Substitutions in a nanobody designed against a Deinococcus polyketide cyclase

The target was a polyketide cyclase from Deinococcus.

Target sequence: MPSRSFELSVDLPVPGAEVLAFLLDLRRHVGLHALMVSAQPVGSGVDGRGYPWTDWVVTDALPLGPWRVPLRYPARLTAGNGEVWSEVRAALGTRLTVHWQVTDRPGGGSRLTEVTTVTAPRVTLGFAVGQARAAHEATFARLPGVLTAP

Starting nanobody, numbered sequentially along the chain: EVQLVESGGGLVQPGGSLRLSCAASGFTLSFYATSWVRQAPGKGLEWIGTIINEENIEYNPSLKSLVTISRDNSKNTLYLQMNSLRAEDTATYYCAAVLYLPGMRPSPPKAYWGQGTTVTVSS

Predicted starting complex, target first:
Amino acid sequence: MPSRSFELSVDLPVPGAEVLAFLLDLRRHVGLHALMVSAQPVGSGVDGRGYPWTDWVVTDALPLGPWRVPLRYPARLTAGNGEVWSEVRAALGTRLTVHWQVTDRPGGGSRLTEVTTVTAPRVTLGFAVGQARAAHEATFARLPGVLTAP
Amino acid sequence: EVQLVESGGGLVQPGGSLRLSCAASGFTLSFYATSWVRQAPGKGLEWIGTIINEENIEYNPSLKSLVTISRDNSKNTLYLQMNSLRAEDTATYYCAAVLYLPGMRPSPPKAYWGQGTTVTVSS
Repeated sequence: MPSRSFELSVDLPVPGAEVLAFLLDLRRHVGLHALMVSAQPVGSGVDGRGYPWTDWVVTDALPLGPWRVPLRYPARLTAGNGEVWSEVRAALGTRLTVHWQVTDRPGGGSRLTEVTTVTAPRVTLGFAVGQARAAHEATFARLPGVLTAP
Repeated sequence: EVQLVESGGGLVQPGGSLRLSCAASGFTLSFYATSWVRQAPGKGLEWIGTIINEENIEYNPSLKSLVTISRDNSKNTLYLQMNSLRAEDTATYYCAAVLYLPGMRPSPPKAYWGQGTTVTVSS
């Protein structure tokens, strides 16, 4: 199944350790992602590289007319060597894998780099990549505000 | 042109079964959270259930034992199977689709609705 990647970067006004802690706790992402209302850790382990992972169940509230429909999906976060990996699966074998790297900047603050890889059927790959890029660009625009909010 | 068209409604006797279809054209259902909703005569809308994929289906708890939602992405079609039908299941049944890819939507998504198909349960 084909895949395509894109990269985003942002400078953040907080230390890299604070960015990593934020990335690893999906409960803190509620204000960052559209629709998300909660996240719950449900399992943990170690992958073949020796990196610890946590399985999460994320709950979104999907607006449909007068209703907010609760939708739940699994997400796995894996951490190692100052990096974080996220994996979410969608229909038809479509996968979203996100790789975050965080470095401290000289003079303060940090830089977050994200490489997102979308795996999807050939006829739908361009659409899936476009949706992922748009969503993640919006997320990156919100990050400085979310991380500096009281 | 984006369209959702329900079909398979009609007259059925109490205790019978019926399978409704919702065919999509102009877009690919696999990127959508797709739902069934119904409206009985003189009543409000009632949500039946929503499917994202085969492993992720949410039902209205009061209807969960009465219905089964499925989707065939190769036919771009959503299904509602109803069994042991009763008079109170008489309604117009609608399908809806909302673009939904976890973490891939920056703004509140827009819903697309079908025109409905009518089911009458009567002896």

All structures and binding outcomes described here were computed, and none was measured.

Round 1 tested E58P in CDR2, which scored about level with the starting design and was not kept. Binder E58 had lain against target L71 and formed a salt bridge with target R72, whereas proline retained only the L71 contact. Contacts elsewhere with target A91, L92 and H136 also disappeared. The unchanged outcome suggested that the salt bridge contributed little on balance.

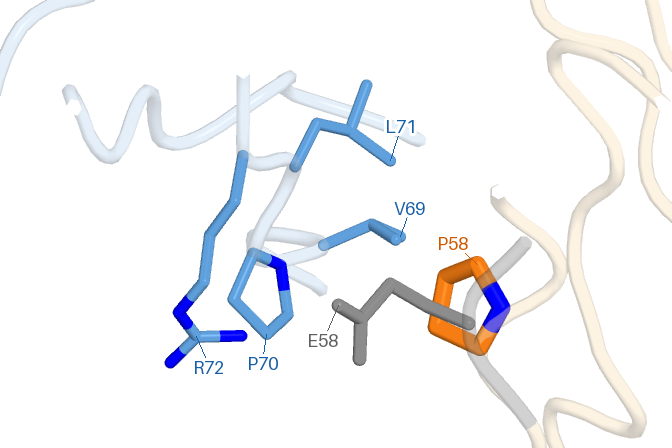
E58P beside target V69, P70, L71 and R72, with the old side chain in gray, the new one in orange and target residues in blue. Only one of the repeated predictions is pictured each time, with dashes for its possible hydrogen bonds; only those that persist from model to model count as bonds in the text.

In round 2, Y100E in CDR3 scored far below the starting design. The tyrosine had nestled among target L35, D60, L62 and L71 and formed a hydrogen bond with D60. The variant could not be placed reliably on the target, so its contacts were unknown. Glutamate probably suited the site poorly because it replaced an aromatic ring with a negative charge among leucines and beside an aspartate.

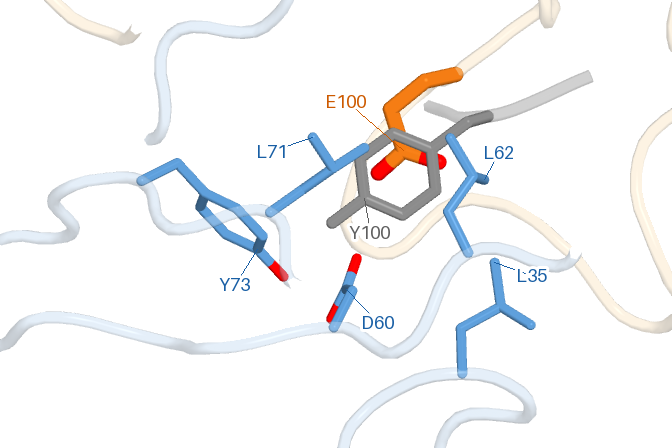
Y100E with target L35, D60, L62, L71 and Y73.

Round 3 introduced E58Y, and predicted affinity fell relative to the start. Tyrosine stayed against target L71 and exchanged the salt bridge for a hydrogen bond to the backbone of target R72. Among other changes, binder F31 left target F127 and met target L92 and P121. Proline had given up the same salt bridge without penalty, so the cost may have come from accommodating the bulky ring.

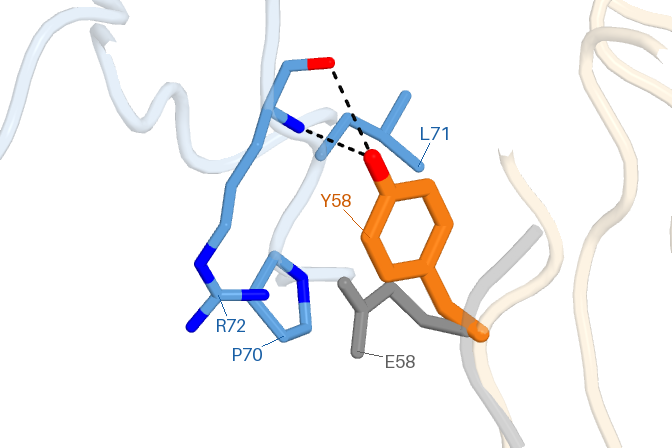
E58Y alongside target P70, L71 and R72.

With V98P in round 4, predicted affinity fell sharply from that of the starting design. Binder V98, at the beginning of CDR3, had rested on target L62, and the variant yielded no dependable binding geometry. Proline restricts the backbone and lacks an amide hydrogen, so it may have distorted the loop that presented binder Y100.

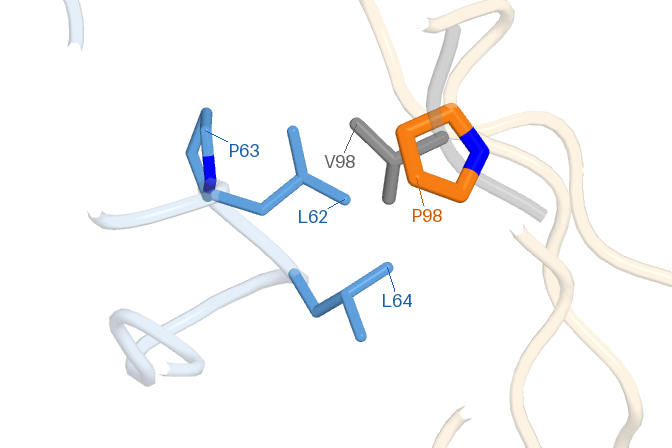
V98P near target L62, P63 and L64.

Round 5 tested Y100Q, which scored far below the starting design. No trustworthy placement emerged to compare with the tyrosine's contacts at target L35, D60, L62 and L71. Because glutamine is neutral, charge repulsion alone could not account for both results at this position. Loss of the large aromatic surface was the likelier common cause.

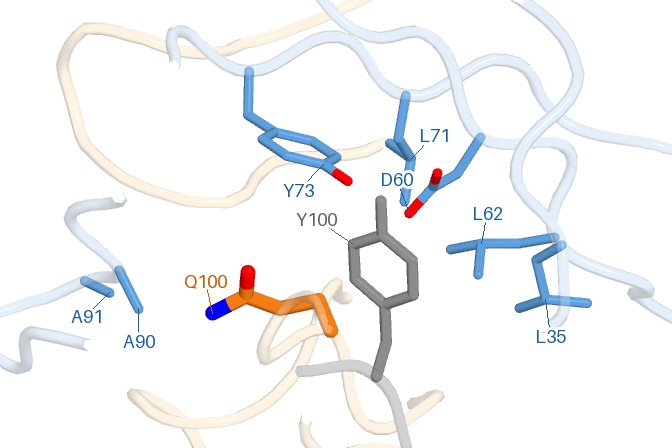
Y100Q among target L35, D60, L62, L71, Y73, A90 and A91.

In round 6, T28S in CDR1 left predicted affinity essentially unchanged, and the starting design remained the best design so far. Neither threonine nor serine touched the target consistently, which fitted the indifference to losing a methyl group. Elsewhere, binder T50 reached target V69 and binder N53 parted from target A91.

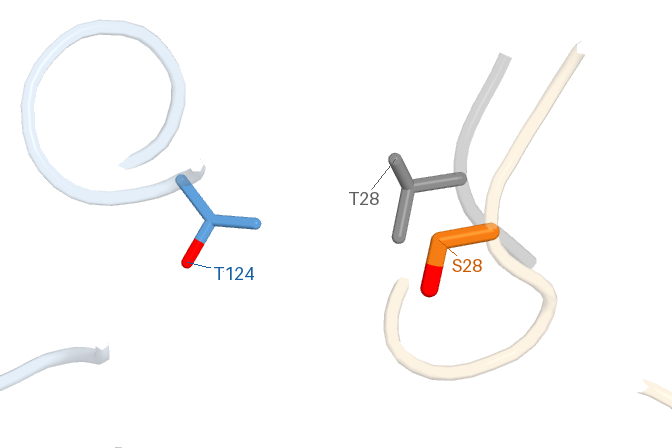
T28S shown with target T124.

Round 7 placed P102V in CDR3, and the variant scored on a par with the start and was set aside. Proline had contacted target Y73, while valine also reached target V88 and A90. Binder S30 and N53, however, lost their respective contacts with target L92 and A91, which may have offset the added hydrophobic packing.

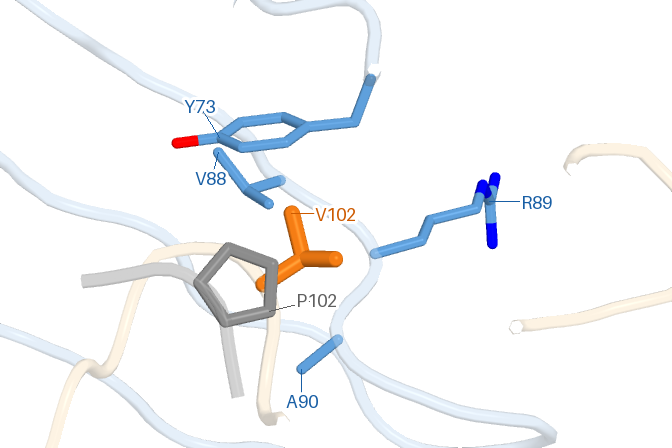
P102V beside target Y73, V88, R89 and A90.

In round 8, I52V in CDR2 scored above the starting design and was carried forward. Both isoleucine and valine lay against target L71. Around them, binder T50 moved from target L71 to V69, binder E58 lost target L71, and binder N53 lost target A91. The shorter side chain may have let CDR2 settle more comfortably on this strand, although the contacts did not clearly explain the gain.

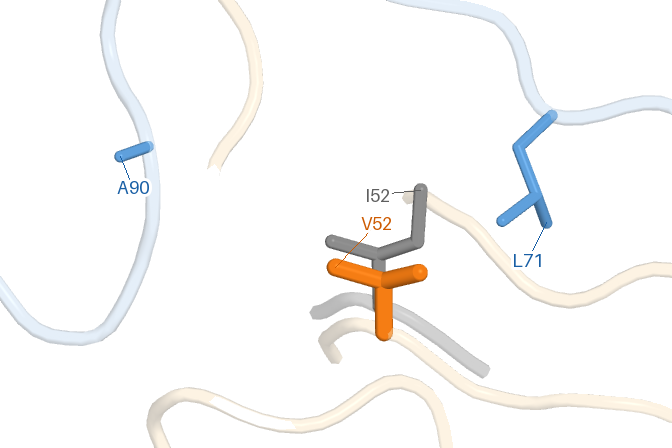
I52V with target L71 and A90.

Round 9 added N56E in CDR2, which scored about the same as the I52V design and was not retained. Like asparagine, glutamate formed a hydrogen bond to the backbone of target R72. It also leaned on target L71 and R72, and binder R105 picked up target L35, yet the extra contacts brought no evident benefit.

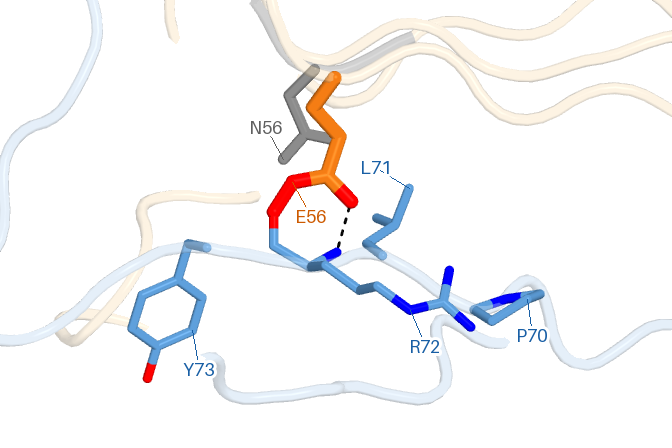
N56E alongside target P70, L71, R72 and Y73.

Round 10 combined T50W in CDR2 with P106E in CDR3, and predicted affinity fell far below that of the best design so far. Binder T50 had touched target V69, whereas tryptophan spanned target L62, V69 and L71. Binder P106 had only grazed target Q131 and A135, whereas glutamate met target A135 and A138 and formed a salt bridge with target R142. The nanobody also shifted on the target, and its CDR3 lost contacts with target Q131 and H33. Either the bulky ring or the new charge pair could have displaced it, and their effects were not separated.

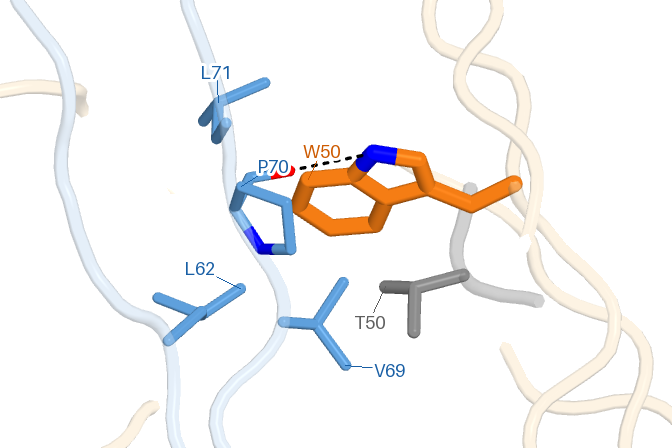
T50W near target L62, V69, P70 and L71.

Round 11 paired G103L with R105L in CDR3, and predicted affinity rose above that of the I52V design. Binder G103 had made a backbone hydrogen bond to target Y73. Leucine there fitted against target H33, Y73, V88 and L96, and its backbone bonded to target H136 instead. At binder position 105, arginine's contact with target H33 gave way to a leucine contact with target L35. Binder A33 and P106 gained contacts, while binder P102 lost target A90. Filling a largely nonpolar pocket was a plausible explanation, though neither leucine was tested alone. Both were carried forward.

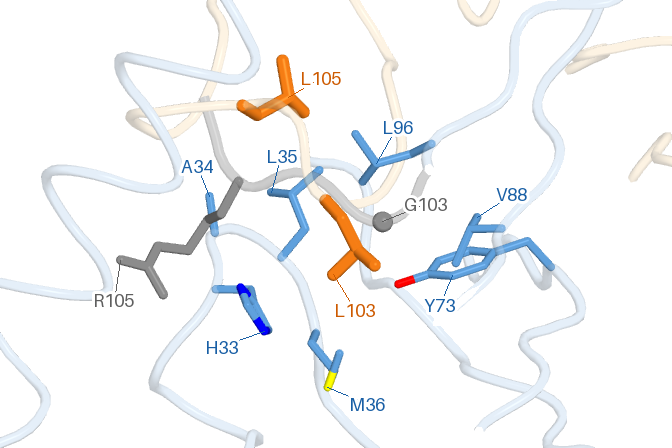
G103L and R105L with target H33, A34, L35, M36, Y73, V88 and L96.

In round 12, F31I in CDR1 scored above the best design so far and was kept. Isoleucine contacted target T124 and F127, as phenylalanine had. Binder T28 now reached target T124, binder P102 regained target A90, and binder M104 gained target V118 while losing Q131. A smaller hydrophobic side chain may therefore have allowed the neighboring loops to seat better.

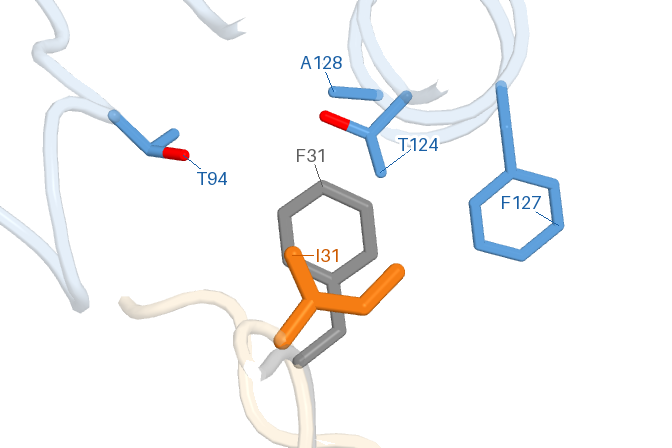
F31I beside target T94, T124, F127 and A128.

Round 13 tested I31H together with P102R, and the pair scored far below the best design so far. Histidine kept isoleucine's contact with target T124 but traded target F127 for L92. Arginine preserved proline's contacts with target Y73 and A90 and added a hydrogen bond to the backbone of target R89. Framework contacts rearranged around target W67, and binder T28 and A33 separated from target T124 and L62, respectively. Placing polar groups against mostly nonpolar surfaces was possibly costly, but the loss could not be assigned to either substitution.

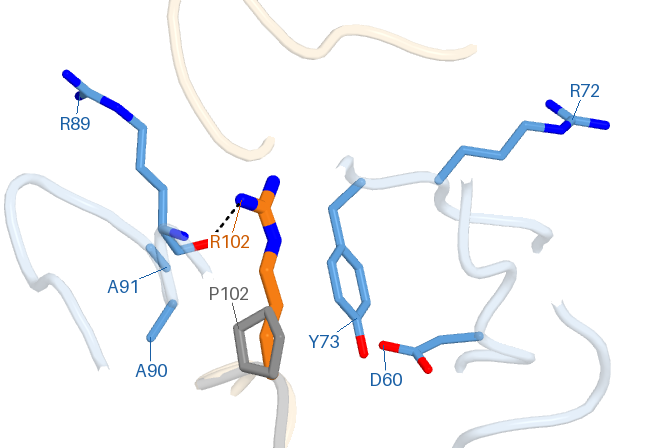
P102R among target D60, R72, Y73, R89, A90 and A91.

With P108V in CDR3 in round 14, predicted affinity held roughly steady, and the best design so far was unchanged. Proline had only brushed target A34 and L35, while valine sat against target L35 and P63. The adjacent binder P109 lost its own contact with target P63, suggesting that packing had mostly been redistributed.

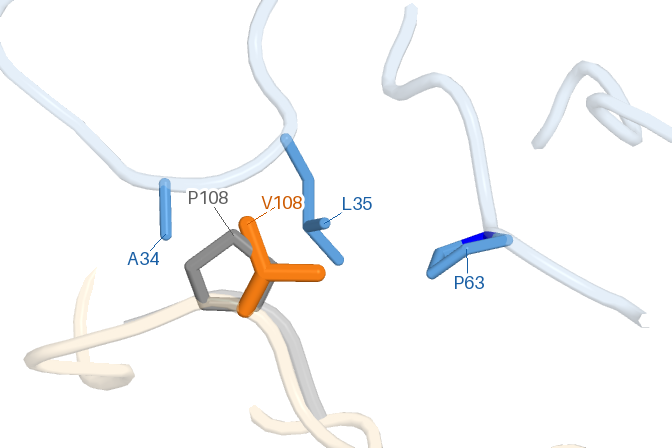
P108V near target A34, L35 and P63.

Round 15 combined I31Y in CDR1 with S107L in CDR3, and the variant scored below the best design so far. Tyrosine touched target T124 and formed a hydrogen bond with it, but lacked isoleucine's contact with target F127. Serine and leucine at binder position 107 both merely skimmed target A34. Binder T28 lost target T124, and binder M104 lost target V118 and its backbone hydrogen bond with target A132. The larger ring may have undone the seating that isoleucine allowed, although a contribution from S107L could not be excluded.

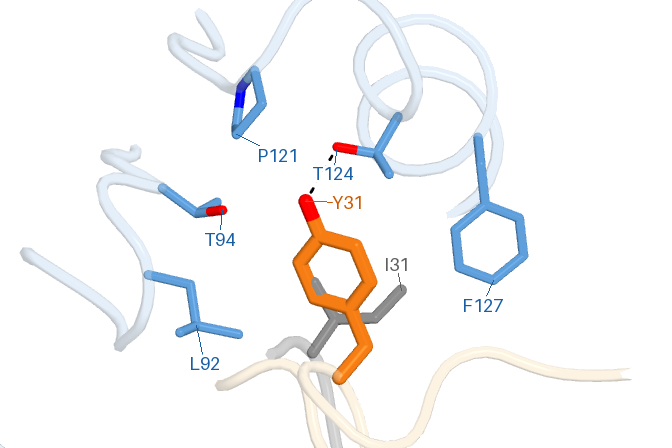
I31Y with target L92, T94, P121, T124 and F127.

The best design overall came from round 12 and carried F31I, I52V, G103L and R105L. It scored far above the starting design, and its interface was predicted with confidence.

Final nanobody sequence: EVQLVESGGGLVQPGGSLRLSCAASGFTLSIYATSWVRQAPGKGLEWIGTIVNEENIEYNPSLKSLVTISRDNSKNTLYLQMNSLRAEDTATYYCAAVLYLPLMLPSPPKAYWGQGTTVTVSS

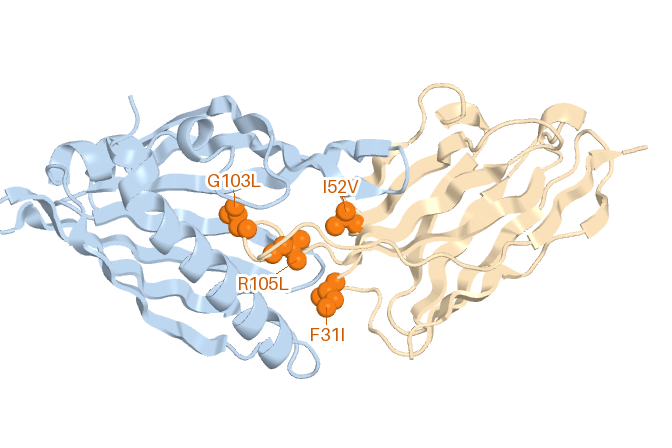
The whole final complex, with the target in pale blue, the binder in pale orange and side chains that differ from the start as orange spheres.

Taken together, the predictions favored a largely hydrophobic binding surface centered on CDR3. They favored tyrosine at binder position 100, where it lay among target L35, L62 and L71 and bonded to target D60, with valine at binder position 98 against target L62. Leucines at binder positions 103 and 105, preferred as a pair, covered target H33, L35, Y73, V88 and L96, while binder M104 reached target L96, V118 and A132. Outside CDR3, compact branched side chains did best, with binder I31 on target T124 and F127 and binder V52 on target L71. Binder framework residues V37, L45, W47 and W113 covered target L64, W67 and V69, although they were never varied.

The predictions tolerated the binder substitutions T28S, N56E, E58P, P102V and P108V without rewarding them. They disfavored glutamate or glutamine at binder position 100, proline at 98 and tyrosine at 58, as well as the pairs T50W with P106E, I31H with P102R, and I31Y with S107L. A new hydrogen bond or salt bridge was no guarantee of higher predicted affinity, which appeared to depend more on nonpolar side chains sized to the available space.